Editing a small helical binder against a pseudouridine synthase

The target is a pseudouridine synthase from a Pseudoalteromonas species, possibly one domain of it. Enzymes of this family convert uridine in RNA to pseudouridine.

Target sequence: VIGGAAALVYYAYHKPVGIDCKLNRHDPSSLIHQLPQATRVYPIGRLDKDSRGLLILTNDGELCNQLIHPNFHQPKRYIVTVDKPIDDDFCQTMAAGVPVDKHITLACEVEKLAEQQFSIVLKQGLNRQIRKMAHYCGYKVIDLYRAQFSDLVLKDLNLLEGQFIQINKSDILKELNA

The binder is a 75-residue helical minibinder. Its first two helices, and the loop joining them, make most of the contacts.

Starting binder sequence: SEEEYRELLDFFDGWEREDQIFFVLGFAEQKGMSPEEIKEIAKEALELAKESKSPEEFAKDMVEVMEFIREFAEQ

Computed backbone of the complex, before any changes:
Amino acid sequence: VIGGAAALVYYAYHKPVGIDCKLNRHDPSSLIHQLPQATRVYPIGRLDKDSRGLLILTNDGELCNQLIHPNFHQPKRYIVTVDKPIDDDFCQTMAAGVPVDKHITLACEVEKLAEQQFSIVLKQGLNRQIRKMAHYCGYKVIDLYRAQFSDLVLKDLNLLEGQFIQINKSDILKELNA
Amino acid sequence: SEEEYRELLDFFDGWEREDQIFFVLGFAEQKGMSPEEIKEIAKEALELAKESKSPEEFAKDMVEVMEFIREFAEQ
């Protein structure tokens, strides 16, 4: 190949619970064992091993670097199931901010979806932030599902757990208001 | 910035050194570095892999190489 440049590729992956985003070939649970063989790709906006949902994979290092930059953090929507019925005081408390690791979390959008389920939108992710926020409020997270990254909505892709689909860069960062 | 640095460290967290190096080399290529320049980056990254004692230390080394690549590309 002239110049040695690899074609840029982008995938949406429906990550199941139990897959670790850390790329470690000696760990059977590592994402590295699930990746397409033809092109080396890397996760953006990683998910905890015990979380599931939308993970973006790419070999576009400039995009990776851009998206992890604090000024370009994208909103991410999570659907969260907890161990007992939630009330409006919980959602209001979560939305206003709670203590996590010596910080008060920033104000964020929180919406009750069902008796034990809520939606939360975050731009930045402290380590296990949603779980720690819920714990502070007296709840245990049973299921944490990333439904959306920026403009890309996992449900719209009809993507089964463990499957990948090739997408375009613009699918991730759409100019929806245009 | 300190936050940018920390985010890059978190990005590499838990990755094998080979994967971090490949990421950095791909980034260099995207920034328009020549094959010869990329080869020099690869030599530096491999030397750092031999010198760094811990995964955290190596990740810091790779973040610094990323910064070098950015500065080089700005010239």

The site on the target has two characters. One part is a helical patch, G61, E62, C64, N65 and I68, with H69 and P70 just beyond. The other is a loop region rich in positive charge: K22, R25, R40 and R46, with L23, Y42, P43 and I44 among them. The starting binder sets F11, F23 and F27 against the first part and acidic residues such as D13, E16, E18 and D19 against the second.

Every structure and every change in binding described here is computed, not measured. Each step is compared with the baseline, the best design so far.

Step 1 makes four edits to the binder, E3N/E16Q/F27R/R70K. E3 packs on the target's P70, E16 pairs with R25 and packs on N24 and R25, F27 packs on G61, E62 and N65, and R70 hydrogen-bonds to N65. Following these edits, the binder–target complex shows severely impaired predicted binding, and no interface can be modelled with confidence. The edits can't be separated, but one likely cost is E16's negative charge, which glutamine lacks. The baseline stays as it was.

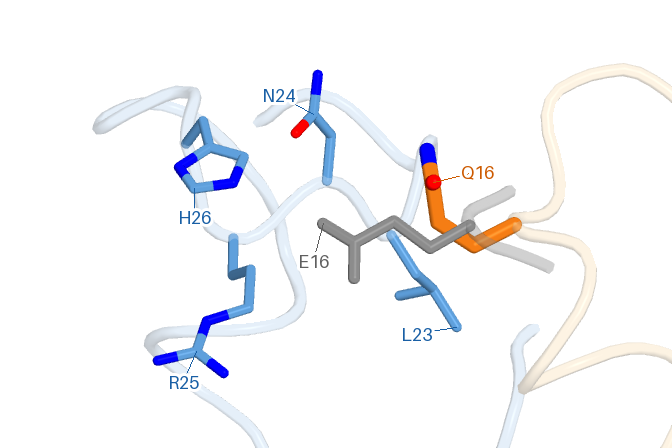
Binder edit E16Q near target residues L23, N24, R25 and H26, with the old side chain in gray, the new one in orange and the target in blue. The close-ups each come from a single predicted structure, whose polar contacts are dashed; the text follows the consensus of the predictions, so the two can differ.

Step 2 is D19E. The binder's D19 packs on the target's L23 and forms salt bridges with R25 and R40. For the D19E variant, predicted affinity relative to the baseline stays about level. E19 keeps all of these contacts and adds packing on I32. The charge is the same and the side chain only slightly longer, which probably explains the small effect. D19 stays.

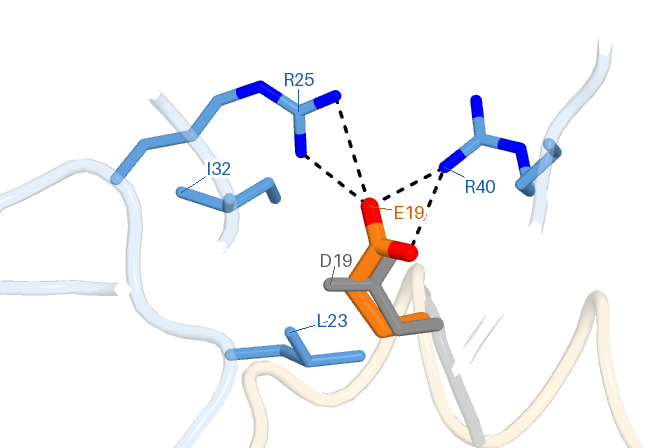
Binder edit D19E near target residues L23, R25, I32 and R40.

Step 3 is F11I. The binder's F11 packs on the target's C64 and I68. The predicted affinity conferred by F11I trails that of the baseline by a wide margin, and the model no longer places the interface confidently. Isoleucine is smaller than phenylalanine and has no ring, so it probably fills this spot less well. F11 stays.

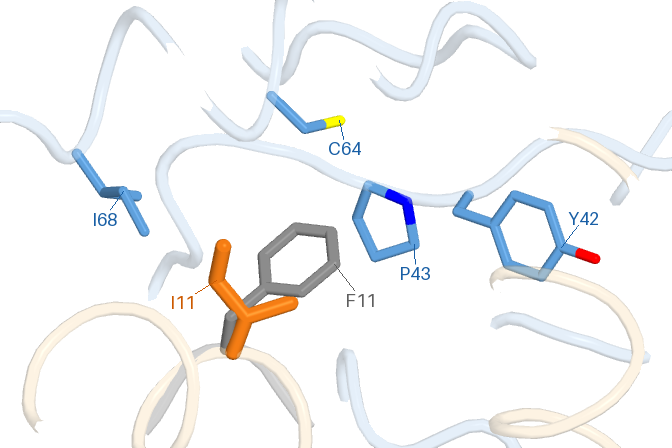
Binder edit F11I near target residues Y42, P43, C64 and I68.

Step 4 is L8W, one helical turn or so before F11. The binder's L8 packs on the target's I68 alone. The predicted effect of L8W on binding, judged against the baseline, is a large improvement. W8 reaches C64 and N65 as well as I68, while the binder's M66 loses its packing on N65. The likely reason is size: tryptophan offers much more surface to this patch. L8W joins the baseline.

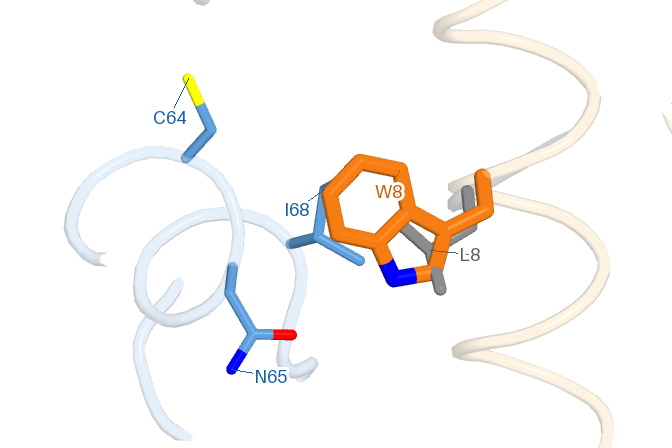
Binder edit L8W near target residues C64, N65 and I68.

Step 5 is E16R. In the loop, the binder's E16 forms a salt bridge with the target's R25, its side chain also bonds to R25's backbone, and its own backbone pairs with that of L23. Following E16R, the complex shows severely impaired predicted binding. R16 now sits against R25, and like charges repel, which is the probable cause. Elsewhere, D19 loses its salt bridge with R25 and F23 its backbone hydrogen bond to Y42. E16 stays.

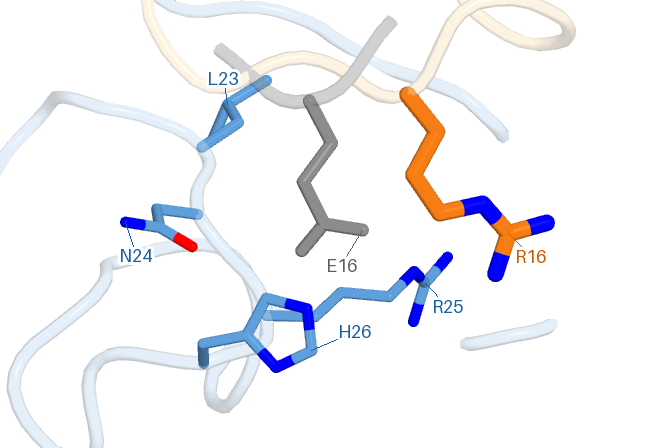
Binder edit E16R near target residues L23, N24, R25 and H26.

Step 6 is E7G/K53D. The binder's E7 packs on the target's I68, while K53, in a loop, has no steady contact with the target. For this variant, predicted affinity relative to the baseline falls. G7 only grazes I68, and D53 touches the target no more than K53 did. Losing the side chain at position 7 may contribute, but the pair leaves the shares unknown. Neither edit is kept.

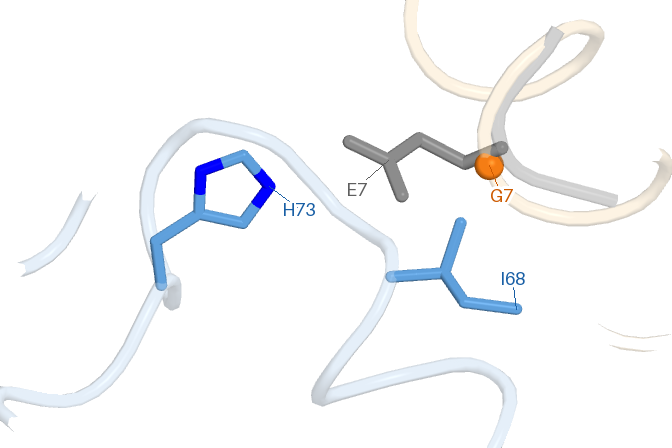
Binder edit E7G near target residues I68 and H73.

Step 7 is F22Y. The binder's F22 packs on the target's R40. The predicted affinity conferred by F22Y trails that of the baseline. Y22 still packs on R40 and adds I2, so the contacts don't explain the drop. F22 stays for now.

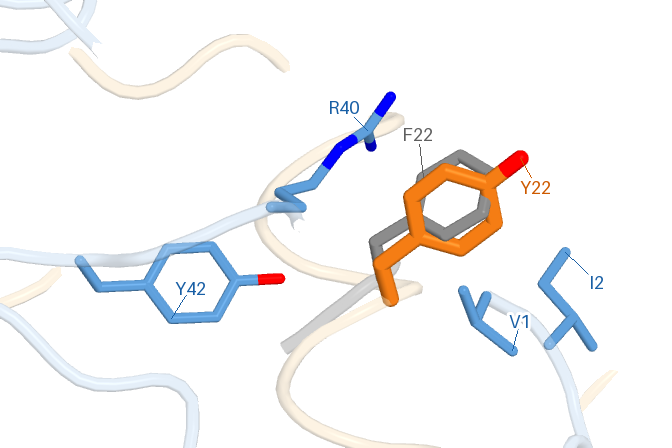
Binder edit F22Y near target residues V1, I2, R40 and Y42.

Step 8 is F27W. The binder's F27 packs on the target's G61, E62 and N65. The predicted effect of F27W on binding, judged against the baseline, is roughly neutral. W27 still packs on G61 and N65, and exchanges its packing on E62 for a hydrogen bond to the same residue. One large aromatic seems to do the job of another. F27 stays.

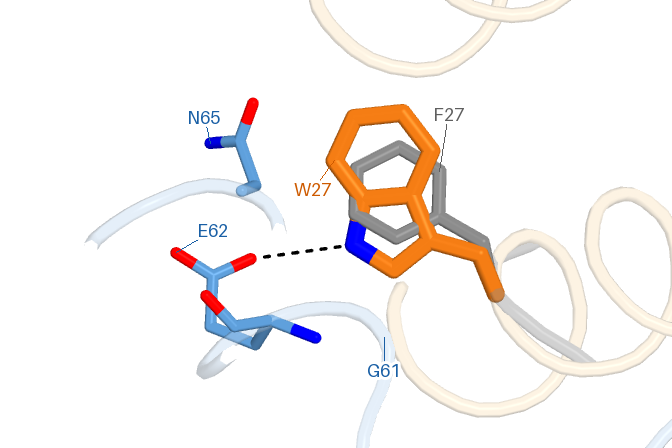
Binder edit F27W near target residues G61, E62 and N65.

Step 9 is E29R/I38T. The binder's E29 packs on the target's G4, and I38, on the third helix, lightly touches I2. Following these edits, the complex shows severely impaired predicted binding. R29 makes only glancing contact with I2, G3 and G4, and T38 has no steady contact. The contacts lost are too slight to account for so large a drop. The baseline is unchanged.

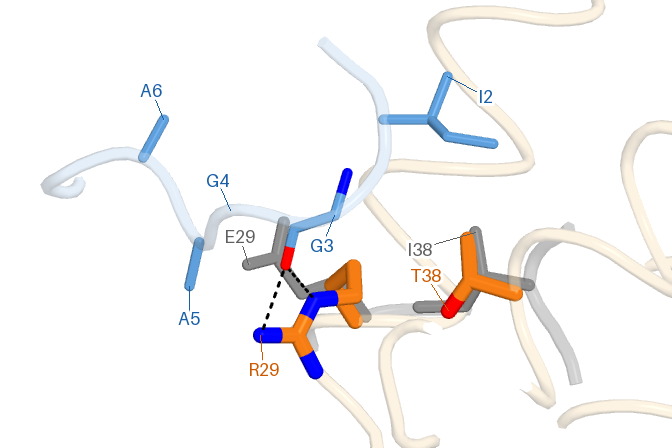
Binder edits E29R and I38T near target residues I2, G3, G4, A5 and A6.

Step 10 is D10E/E16M/F22I/F27L. On the binder, D10's backbone bonds to the target's R46, E16 holds R25 and L23, F22 packs on R40, and F27 packs on G61, E62 and N65. For this variant, predicted affinity relative to the baseline falls steeply. E10 keeps its backbone bond, but M16 touches only H26, I22 merely grazes R40, and L27 loses N65. E18's salt bridge with R40 and F23's backbone bond to Y42 go too. Methionine has no charge to offer R25, a plausible part of the loss, though the edits can't be told apart. None is kept.

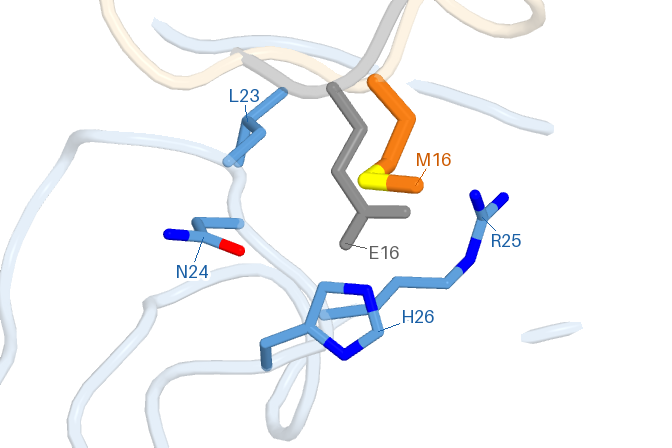
Binder edit E16M near target residues L23, N24, R25 and H26.

Step 11 is E4Y/F23V. The binder's E4 packs on the target's H69 and P70. F23 packs on Y42, G61 and C64, and its backbone bonds to Y42. The predicted affinity conferred by the pair exceeds that of the baseline. Y4 keeps H69 and P70, and both packs on and hydrogen-bonds to N65. V23 keeps only its packing on Y42. Nearby, W8 gains a hydrogen bond to N65, F11 reaches Y42 and E18 packs on R25, while R70 loses its bond to N65. Tyrosine's ring and hydroxyl probably suit this mixed surface, but F23V's share is unknown. Both edits join the baseline.

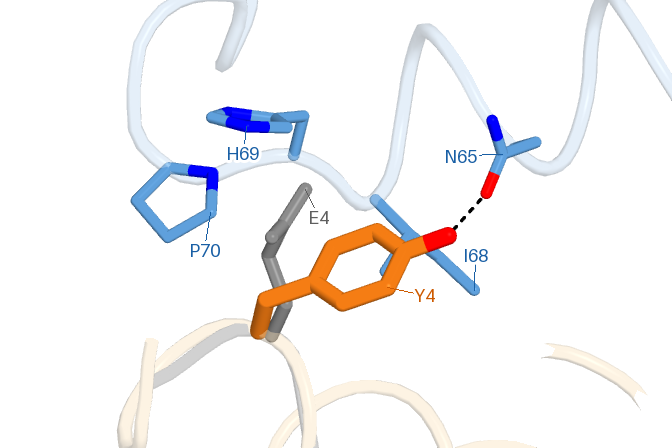
Binder edit E4Y near target residues N65, I68, H69 and P70.

Step 12 tries F11I again, in the new baseline. The binder's F11 now packs on the target's Y42, I44, C64 and I68. The predicted effect of F11I on binding, judged against the baseline, is a large reduction. I11 keeps only Y42. W8 gains Y42 but loses its packing on N65 and I68, Y4 loses P70, and D13 gains packing on K22. As before, the smaller side chain probably leaves the patch poorly filled. F11 stays.

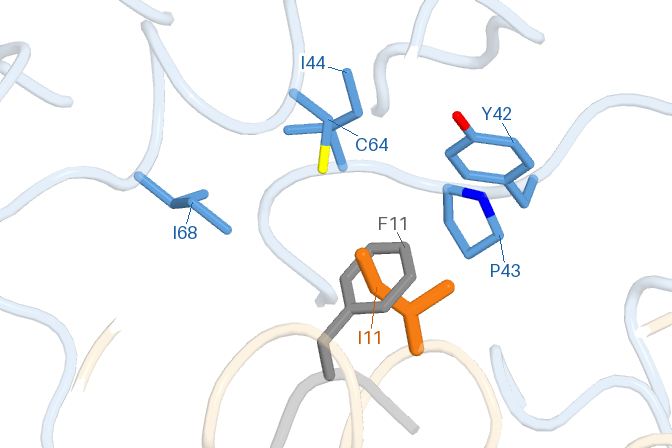
Binder edit F11I near target residues Y42, P43, I44, C64 and I68.

Step 13 is E7G/E16D/F22Y/E29R. On the binder, E7 packs on the target's I68, E16 holds R25 and L23 and packs on N24, F22 packs on R40 and Y42, and E29 grazes A5 and A6. Following these edits, the complex shows improved predicted binding. D16 keeps the salt bridge with R25 and both backbone-linked bonds, Y22 adds a hydrogen bond to R40's backbone, R29 packs on A5, and G7 only grazes I68. Around them, E3 gains H69, and Y4 gains I68 but gives up P70 and its bond to N65; F11 releases I68. Aspartate's retained charge likely explains why the R25 contact survives, but no single edit can be credited with the gain. All four join the baseline.

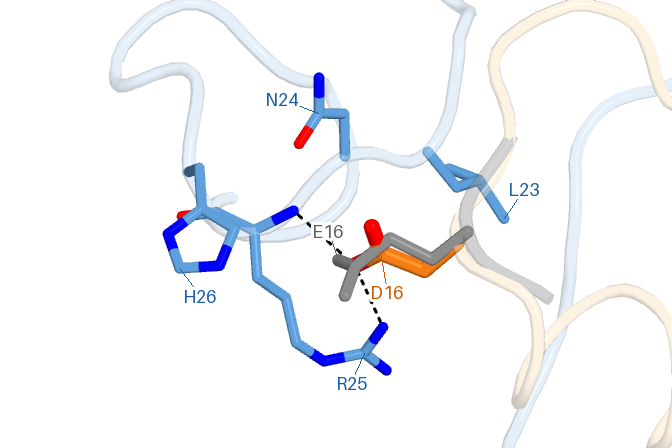
Binder edit E16D near target residues L23, N24, R25 and H26.

Step 14 is W15L/V23F. The binder's W15, in the loop, packs on the target's K22, L23, Y42 and P43; V23 packs on Y42. For this variant, predicted affinity relative to the baseline falls. L15 keeps only L23 and Y42. F23 recovers G61, C64 and the backbone bond to Y42, and Y4 regains its bond to N65, yet the total is still worse. Leucine's smaller surface is a likely contributor. Neither edit is kept.

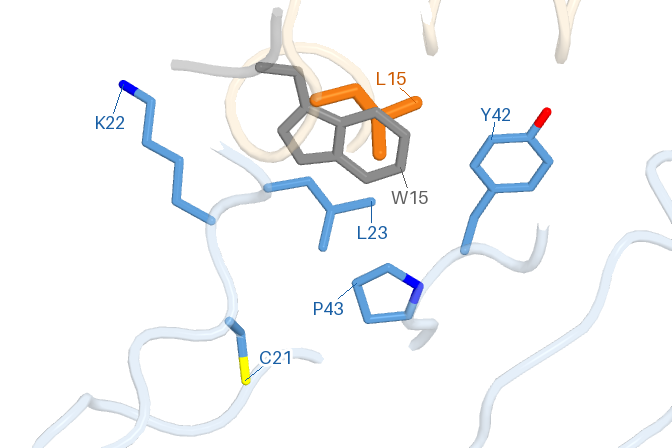
Binder edit W15L near target residues C21, K22, L23, Y42 and P43.

Step 15 is E3S/F11M/G14M/Y22F. On the binder, E3 packs on the target's H69 and P70, F11 on Y42, I44 and C64; G14 grazes K22, L23 and N24; and Y22 packs on R40 and Y42 and bonds to R40's backbone. The predicted affinity conferred by the four edits trails that of the baseline by a wide margin. S3 loses H69, M11 trades Y42 for I68, and F22 loses Y42 and the hydrogen bond. M14 gains P43, R46 and a backbone pairing with L23, but D13 loses its salt bridge with K22, and W15 its packing on K22 and P43. The bulk of M14 may disturb its neighbors in the loop. The baseline holds.

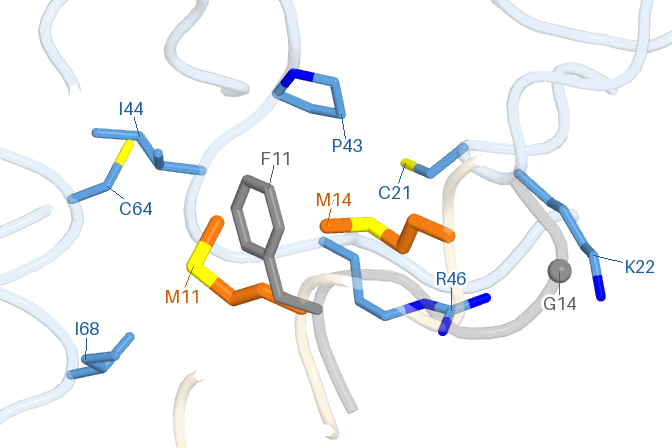
Binder edits F11M and G14M near target residues C21, K22, P43, I44, R46, C64 and I68.

Step 16 is G14S alone. The binder's G14 only grazes the target's K22, L23 and N24. The predicted effect of G14S on binding, judged against the baseline, is a large reduction, with no confidently modelled interface. So slight a contact doesn't explain this; perhaps the loop has little room for any side chain here. G14 stays.

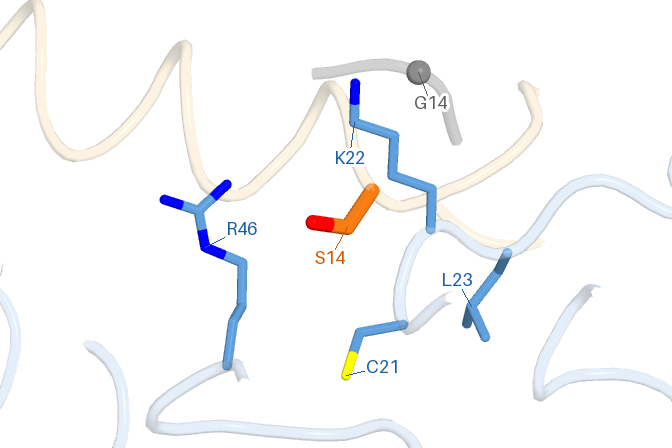
Binder edit G14S, laid onto the earlier design's pose, near target residues C21, K22, L23 and R46.

Step 17 is G7S/D13L. The binder's G7 grazes the target's I68, and D13 forms a salt bridge with K22. Following these edits, the complex shows severely impaired predicted binding, again without a confident interface. Leucine can't form that salt bridge, a probable part of the loss, though G7S is not isolated. The baseline stands.

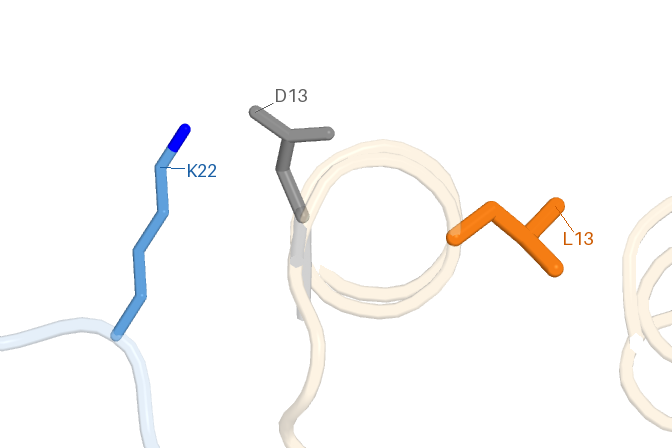
Binder edit D13L, laid onto the earlier design's pose, near target residue K22.

The best design overall is therefore the one from step 13, which carries E4Y, E7G, L8W, E16D, F22Y, F23V and E29R. Its predicted binding is far better than the start's.

Final binder sequence: SEEYYRGWLDFFDGWDREDQIYVVLGFARQKGMSPEEIKEIAKEALELAKESKSPEEFAKDMVEVMEFIREFAEQ

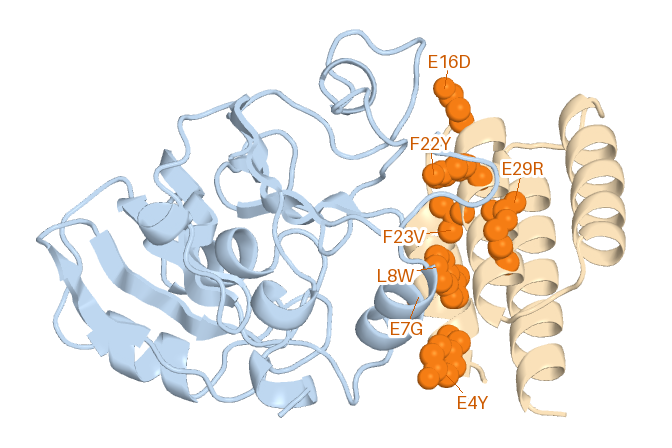
The whole final complex, with the target in pale blue, the binder in pale orange and the side chains that differ from the start as orange spheres.

What does this target want from a binder? Against the helical patch around C64, N65 and I68, the predictions favor large aromatics. Tryptophan at binder position 8 has the clearest support, since it was tested alone. Position 11 wants phenylalanine: isoleucine fails there twice, and methionine fails in a group. Position 27 accepts phenylalanine or tryptophan, while arginine and leucine appear only in groups that fail. Tyrosine at position 4 looks favorable beside N65 and H69, though it arrived together with F23V.

Against the positive loops, the predictions favor acidic side chains. Position 16 should carry a negative charge facing the target's R25: glutamate and aspartate both keep that contact, arginine is clearly bad, and glutamine and methionine appear only in failing groups. At position 19, aspartate and glutamate are about equal. D13 is probably worth keeping for K22, and W15 for the surface it covers on the same loops, though each was tested only alongside another edit. G14 is best left as glycine.

Some positions stay open. F22Y is worse alone but sits in a group that improves, so its value may depend on its surroundings. The same caution applies to E7G and E29R, each found in one group that fails and one that succeeds, and to the choice between valine and phenylalanine at position 23. What to avoid is clearer: positive charge facing R25, and smaller side chains in place of F11.